Client: Which surface of the target does this minibinder cover?

Consultant: The target is a bacterial DUF177 domain-containing protein, and the 74-residue binder lays two helices across a leucine-rich patch and the acidic area beside it. All structures and outcomes here are computed rather than measured, so read every effect on binding as a prediction.

Client: Here is the target sequence: MKINIQDIDVHPIEMDDEISLEFISPLIREYYPNQATVHVHAEKIKKDVRVRIELLTRAHYTCDRCLDEFDVRFTARIEQQYHQGAGELLDEEIIRIAADAIEIDINPVISEMMLLNHPLKMLCKEECKGICPNCGAHLNHEECRCGERPIDPRWDELRKLLK

The starting design, our first reference, is: QPVRIYEIPVTPQTLLDALHILDEILRGPNQRLGLRVKRRVLRAVERGEDEIIRTRFRRDGEIVIVIVRVDVNQ

Predicted starting complex, target first:
């Protein structure tokens, strides 16, 4: 996704687009198969361009507790400063662009935003009960059977006699 | 003062794990510092550049030094 900055000296840039996330890190790409809605706000003060990016997509995860596949709303925001032309960069996070640049490719920053906001643990819901490690029951849908023994009807009759 | 040192090796294969370790070390009041370190790590890996990133802060009466060693050229 590229933003046109030709008129950024006249007014801030507002831009909306739908993009494919095929370019993001292969480490997480499989979790973001859907198109993303991207909103960009960019403004320039002297030679410094500040870009704010908001992203919305539908993530596709596998639950770490119950192993069900599920979709969830993913949102992320990031801010990036660019410096146009020569001069000392005051901060290591600032990205230099050419003095005569008419556009900025923000895909590297989007890829960074996706990695920074990717969850460590993917749960289908906060109260996910998971899978019983002993009997394999899917505890969101069924009850665990581990504490119950099959009761032989003959043993039940015998127990009544032994009282 | 007591000093605590974390050394965090980072390769392209361990990147996600390293980001989460940095989140644990640089949480709460150090979140902004943590974000700066993580962005620097991500850019080093993306560029294929080896880098050593050093930062220090104070936590619970000790000095914490975090050394992130990015090794993308094995």
């Amino acid at each position: 996704m590229k933003i046109n900055i030709q008129d950024i000296d006249v007014h801030p840039i507002e831009m909306d687009d739908e993009i494919s996330l095929e370019f993001i890190s292969p480490l997480i790409r499989e979790y973001y198969p859907n198109q993303a809605t991207v909103h960009v706000h960019a403004e320039k003060i002297k030679k410094d361009v500040r870009v704010r990016i908001e992203l919305l997509t539908r993530a596709h995860y596998t639950c770490d507790r119950c192993l069900d596949e599920f979709d969830v709303r993913f949102t992320a925001r990031i801010e990036q400063q660019y410096h146009q032309g020569a001069g000392e960069l005051l901060d290591e996070e600032i990205i230099r662009i050419a003095a005569d640049a008419i556009e900025i490719d923000i895909n590297p920053v989007i890829s960074e935003m996706m990695l920074l906001n990717h969850p460590l643990k993917m749960l289908c819901k906060e109260e996910c009960k998971g899978i019983c490690p002993n009997c394999g029951a899917h505890l969101n849908h069924e009850e665990c059977r581990c504490g119950e023994r099959p009761i032989d009807p003959r043993w039940d009759e015998l127990r009544k006699l032994l009282k | 003062q007591p000093v605590r040192i974390y050394e965090i090796p980072v390769t392209p294969q361990t990147l996600l794990d390293a980001l989460h370790i940095l989140d644990e070390i640089l949480r709460g009041p150090n979140q902004r510092l943590g974000l700066r370190v993580k962005r620097r790590v991500l850019r080093a890996v993306e560029r294929g550049e080896d880098e050593i990133i050093r930062t220090r802060f104070r936590r619970d009466g000790e000095i914490v030094i975090v050394i992130v060693r990015v090794d993308v050229n094995q």

What does R40E do?

Consultant: Predicted affinity falls sharply. Arg40, on the binder's second helix, rests against the target's Glu92, and with glutamate there the binder has no reliable placement. Putting one negative charge beside another probably causes repulsion.

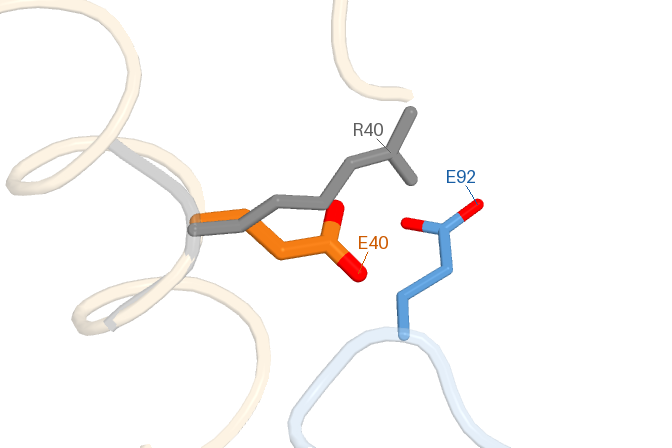
R40E beside the target's Glu92, with the old side chain gray, the new one orange and target residues blue. The close-ups each come from a single predicted structure, whose polar contacts are dashed; the text goes by what most predictions agree on, which may be fewer bonds.

Client: What about R39L, next door?

Consultant: The modelled interface deteriorates badly. The binder's Arg39 touches the target's Ile78 and Leu116, hydrogen-bonds to Gln80 and the Glu79 backbone, and forms a salt bridge with Glu112. Leucine can make none of those polar links, which may be why no convincing complex emerges.

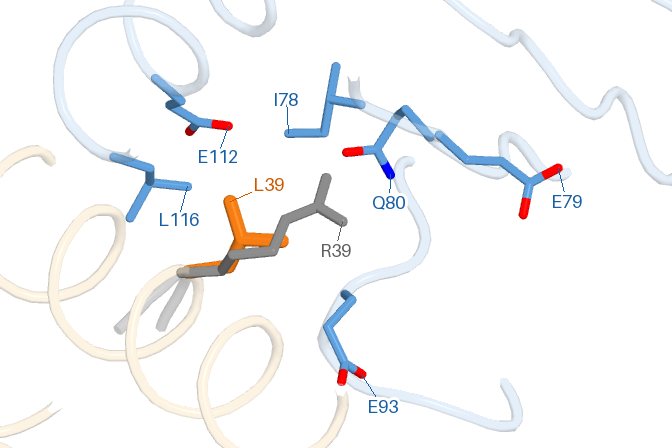
R39L among the target's Ile78, Glu79, Gln80, Glu112 and Leu116.

Client: How does H20L fare, on the first helix?

Consultant: Predicted affinity decreases. The binder's His20 lies against the target's Leu120, and so does the replacement leucine. The contacts alone don't explain the loss, but a greasy neighbour does not guarantee that a greasier side chain will help.

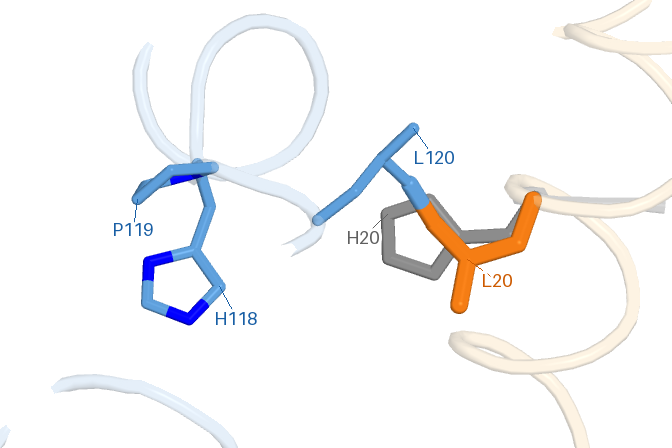
H20L near the target's His118, Pro119 and Leu120.

Client: And R43N?

Consultant: It is predicted to diminish binding greatly. From the second helix, Arg43 hydrogen-bonds to the target's Gln80 and Glu93 backbone and pairs with the charge of Glu112. Asparagine is neutral and probably too short to span those partners, and the binder's position becomes uncertain.

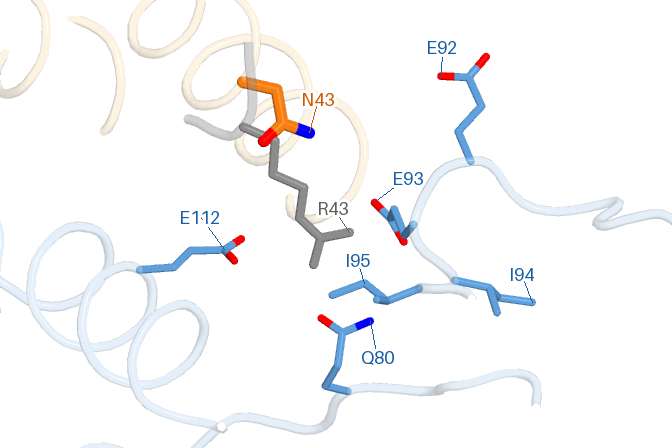
R43N with the target's Gln80, Glu93 and Glu112.

Client: What happens with L19F?

Consultant: Predicted affinity falls. Leu19, on the first helix, only grazes the target's Leu115. Phenylalanine settles against the target's Leu116 instead, while the binder's Arg36 loses its contact with the target's Glu93. The larger ring may nudge the binder, gaining one contact at the expense of another.

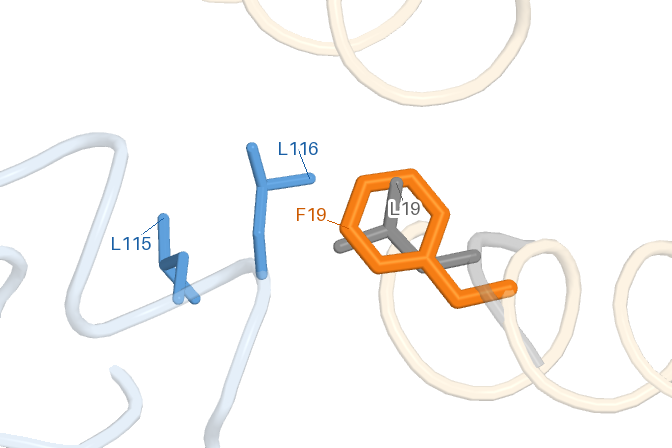
L19F beside the target's Leu115 and Leu116.

Client: What comes of H20W?

Consultant: Predicted affinity is essentially unchanged, so the reference keeps histidine. Tryptophan meets the target's Leu120 as histidine does. Given that leucine fares worse, a flat aromatic ring may suit this spot, with no reward for extra size.

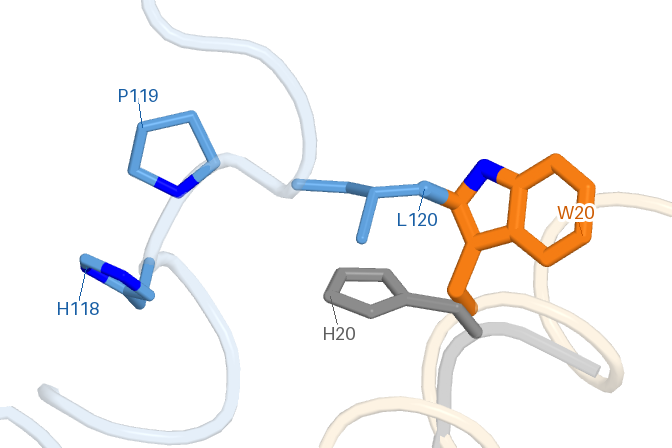
H20W near the target's His118, Pro119 and Leu120.

Client: How about R39H?

Consultant: Predicted affinity decreases steeply, and no dependable binding arrangement remains. Histidine can hydrogen-bond, but it is short and mostly uncharged. Like leucine, it probably cannot reproduce arginine's links to the target's Glu79, Gln80 and Glu112.

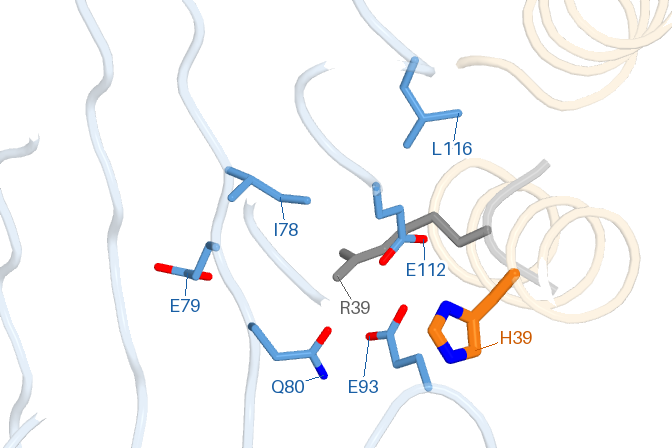
R39H among the target's Ile78, Glu79, Gln80, Glu112 and Leu116.

Client: Where does L16V leave things?

Consultant: The modelled interface deteriorates. Leu16, on the first helix, nestles against Leu27 and Ile28 in a target loop, whereas valine merely brushes the target's Ile28, Leu115 and His118. Being one carbon shorter, it seems to lack the reach for snug hydrophobic packing.

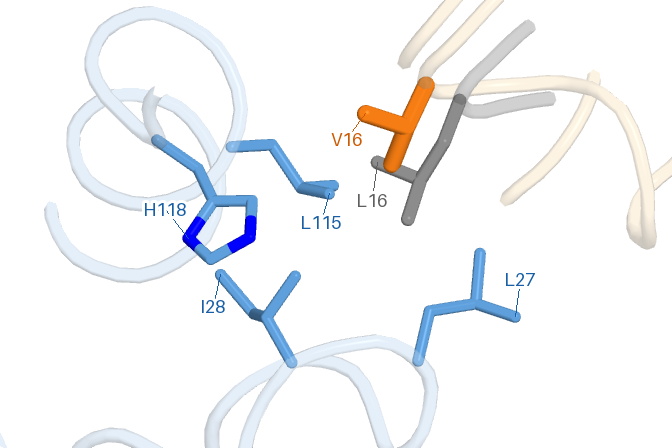
L16V with the target's Leu27, Ile28, Leu115 and His118.

Client: What is the effect of R40D?

Consultant: This step is predicted to diminish binding severely. Where arginine sits against the target's Glu92, aspartate leaves the binder without a trustworthy fit. Both acidic replacements behave alike, which points to charge more than length.

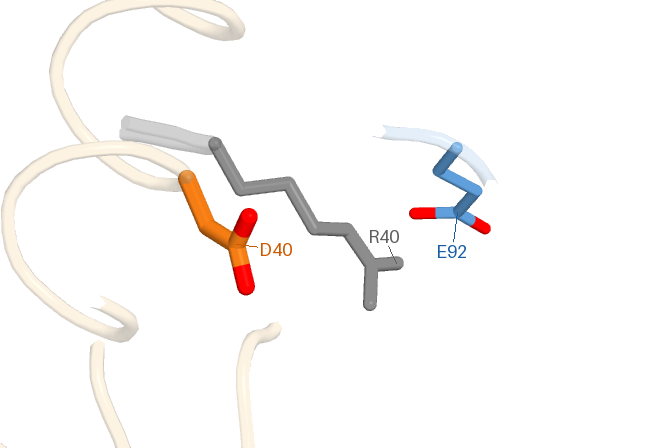
R40D beside the target's Glu92.

Client: And L42F, on the second helix?

Consultant: Predicted affinity decreases. The binder's Leu42 fits against Glu112, Leu115 and Leu116 on a target helix. Phenylalanine is plausibly too bulky for that space, though the complex is too uncertain to show where the ring goes.

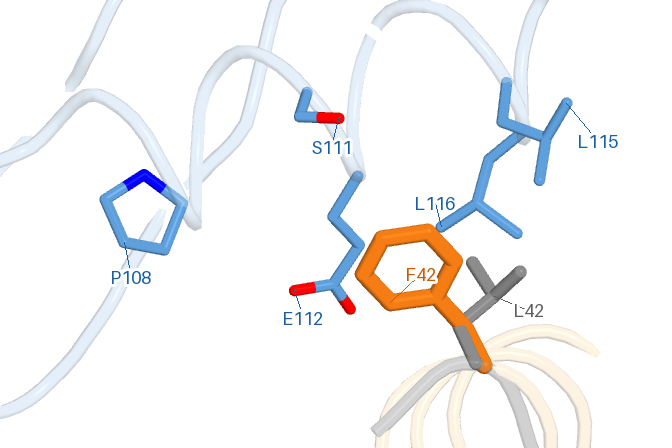
L42F facing the target's Ser111, Glu112, Leu115 and Leu116.

Client: What does K38R do?

Consultant: Predicted affinity holds about steady, and the starting design remains the reference. Lys38, on the second helix, leans on the target's Leu116. Arginine keeps that contact and adds a hydrogen bond to the same residue's backbone. Such a bond may gain little because it replaces bonds to water.

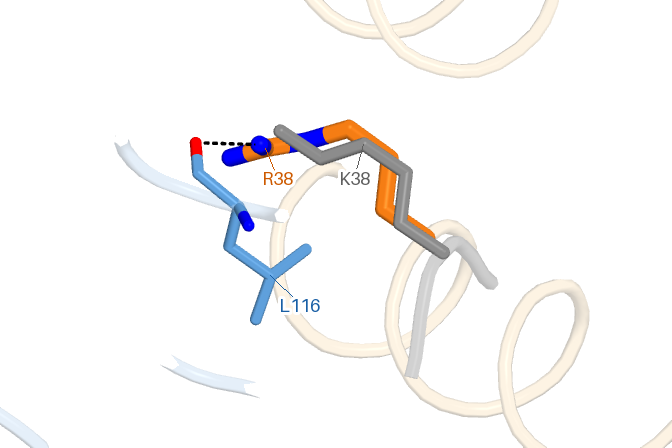
K38R beside the target's Leu116.

Client: How does L42I fare?

Consultant: Predicted affinity rises, and this variant becomes the reference. Isoleucine touches the same target residues as leucine: Glu112, Leu115 and Leu116. The partners therefore don't explain the gain. Its different branching may fit the helix surface more closely, without the bulk of phenylalanine.

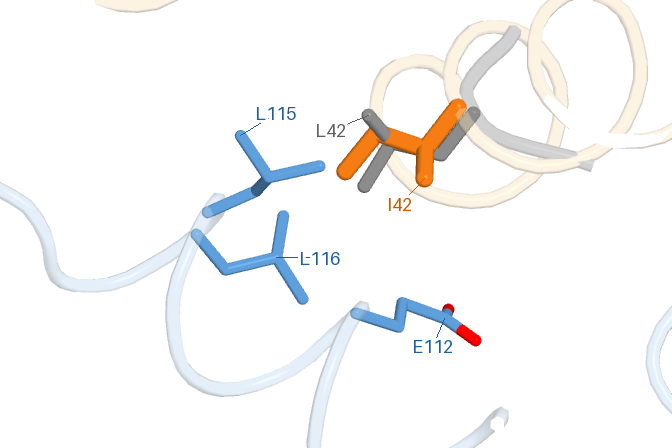
L42I facing the target's Glu112, Leu115 and Leu116.

Client: What about adding Q31A?

Consultant: It is predicted to boost binding greatly, making L42I+Q31A the reference. Position 31 is on the binder's second helix, and neither glutamine nor alanine makes lasting contact with the target, so direct contacts offer no explanation. Alanine favors helices and might steady the one carrying the interface arginines, but that is an inference.

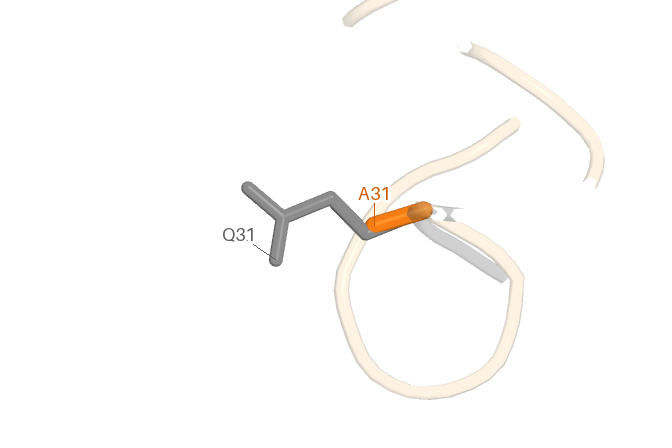
Q31A on the binder, with no target residue close enough to be drawn.

Client: And L22I?

Consultant: The modelled interface is about as good as before, so the change is not kept. Neither leucine nor isoleucine at this first-helix position consistently touches the target. The same swap matters at binder position 42, perhaps because there it presses directly on the target.

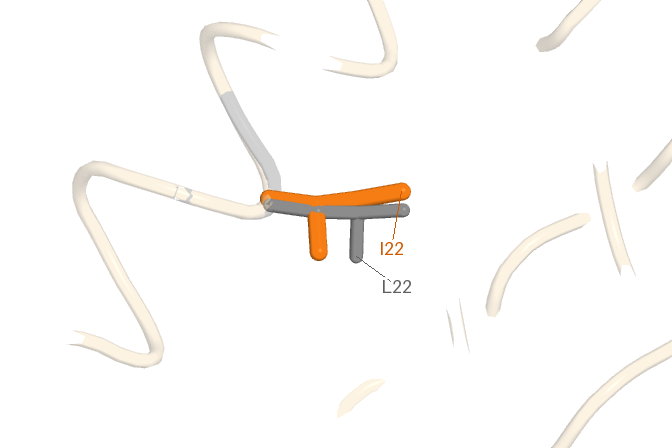
L22I on the binder, with no target residue near enough to be shown.

Client: What happens with L26F?

Consultant: Predicted affinity stays roughly level, and the reference stands. Position 26 lies in a binder loop, where neither side chain engages the target steadily. Elsewhere, the binder's Arg40 loses its contact with the target's Glu92 at no evident cost. That suggests charge matters more at position 40 than this particular touch.

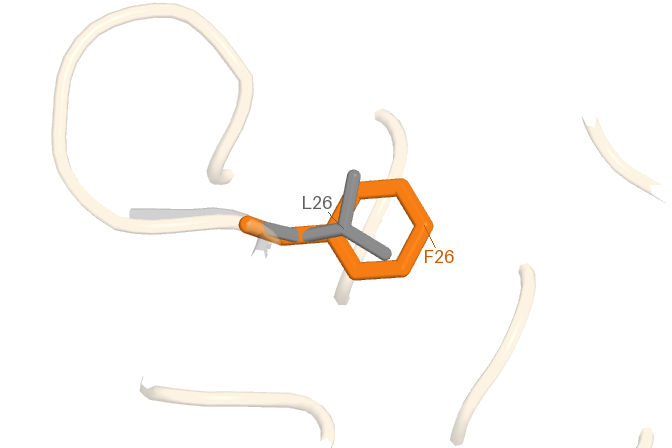
L26F on the binder, with no target residue within drawing range.

Client: What is the effect of R39Y?

Consultant: Predicted affinity falls far below that of the reference. There, the binder's Arg39 has its earlier contacts plus a salt bridge to the target's Glu93, whereas tyrosine yields no credible docking. Its ring and hydroxyl apparently cannot replace a long, flexible, positive side chain, in line with leucine and histidine.

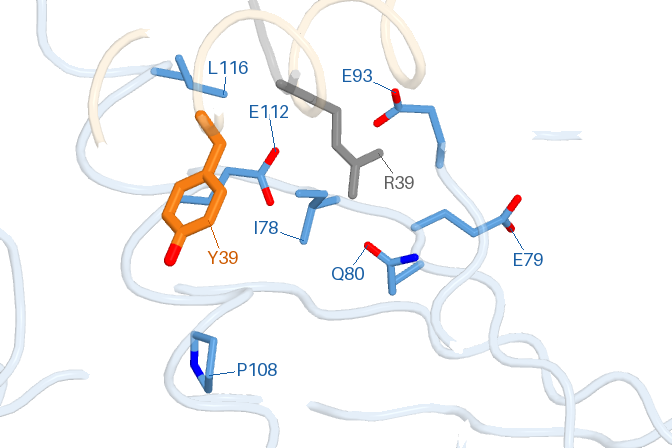
R39Y among the target's Ile78, Glu79, Gln80, Glu93, Glu112 and Leu116.

Client: Which design comes out best overall?

Consultant: The one carrying L42I+Q31A, with predicted affinity far above the starting design's and a confidently modelled interface. Its sequence is: QPVRIYEIPVTPQTLLDALHILDEILRGPNARLGLRVKRRVIRAVERGEDEIIRTRFRRDGEIVIVIVRVDVNQ

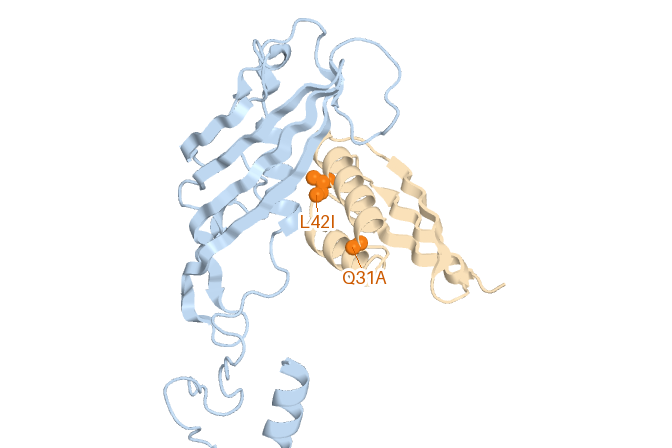
The whole final complex, with the target pale blue, the binder pale orange and the side chains changed by L42I+Q31A as orange spheres.

Client: So what does this target want from a binder?

Consultant: The predictions favor long, positive side chains facing the acidic area. In the best design, the binder's Arg39 and Arg43 both engage the target's Gln80, Glu93 and Glu112, while its Arg40 pairs with the target's Glu92 and its Arg36, never varied here, with the target's Asp91.

Over the leucine-rich patch, they favor hydrophobic side chains of matching size: leucine at binder position 16 for the target's Leu27 and Ile28, leucine at 19 for its Leu115, and isoleucine at 42 for its Leu115 and Leu116. Histidine or tryptophan suits binder position 20, against the target's Leu120. Alanine is preferred to glutamine at binder position 31, despite making no steady contact.

On the binder, the predictions argue against acids at 40, giving up arginine at 39 or 43, shortening 16 to valine, leucine at 20, and phenylalanine at 19 or 42.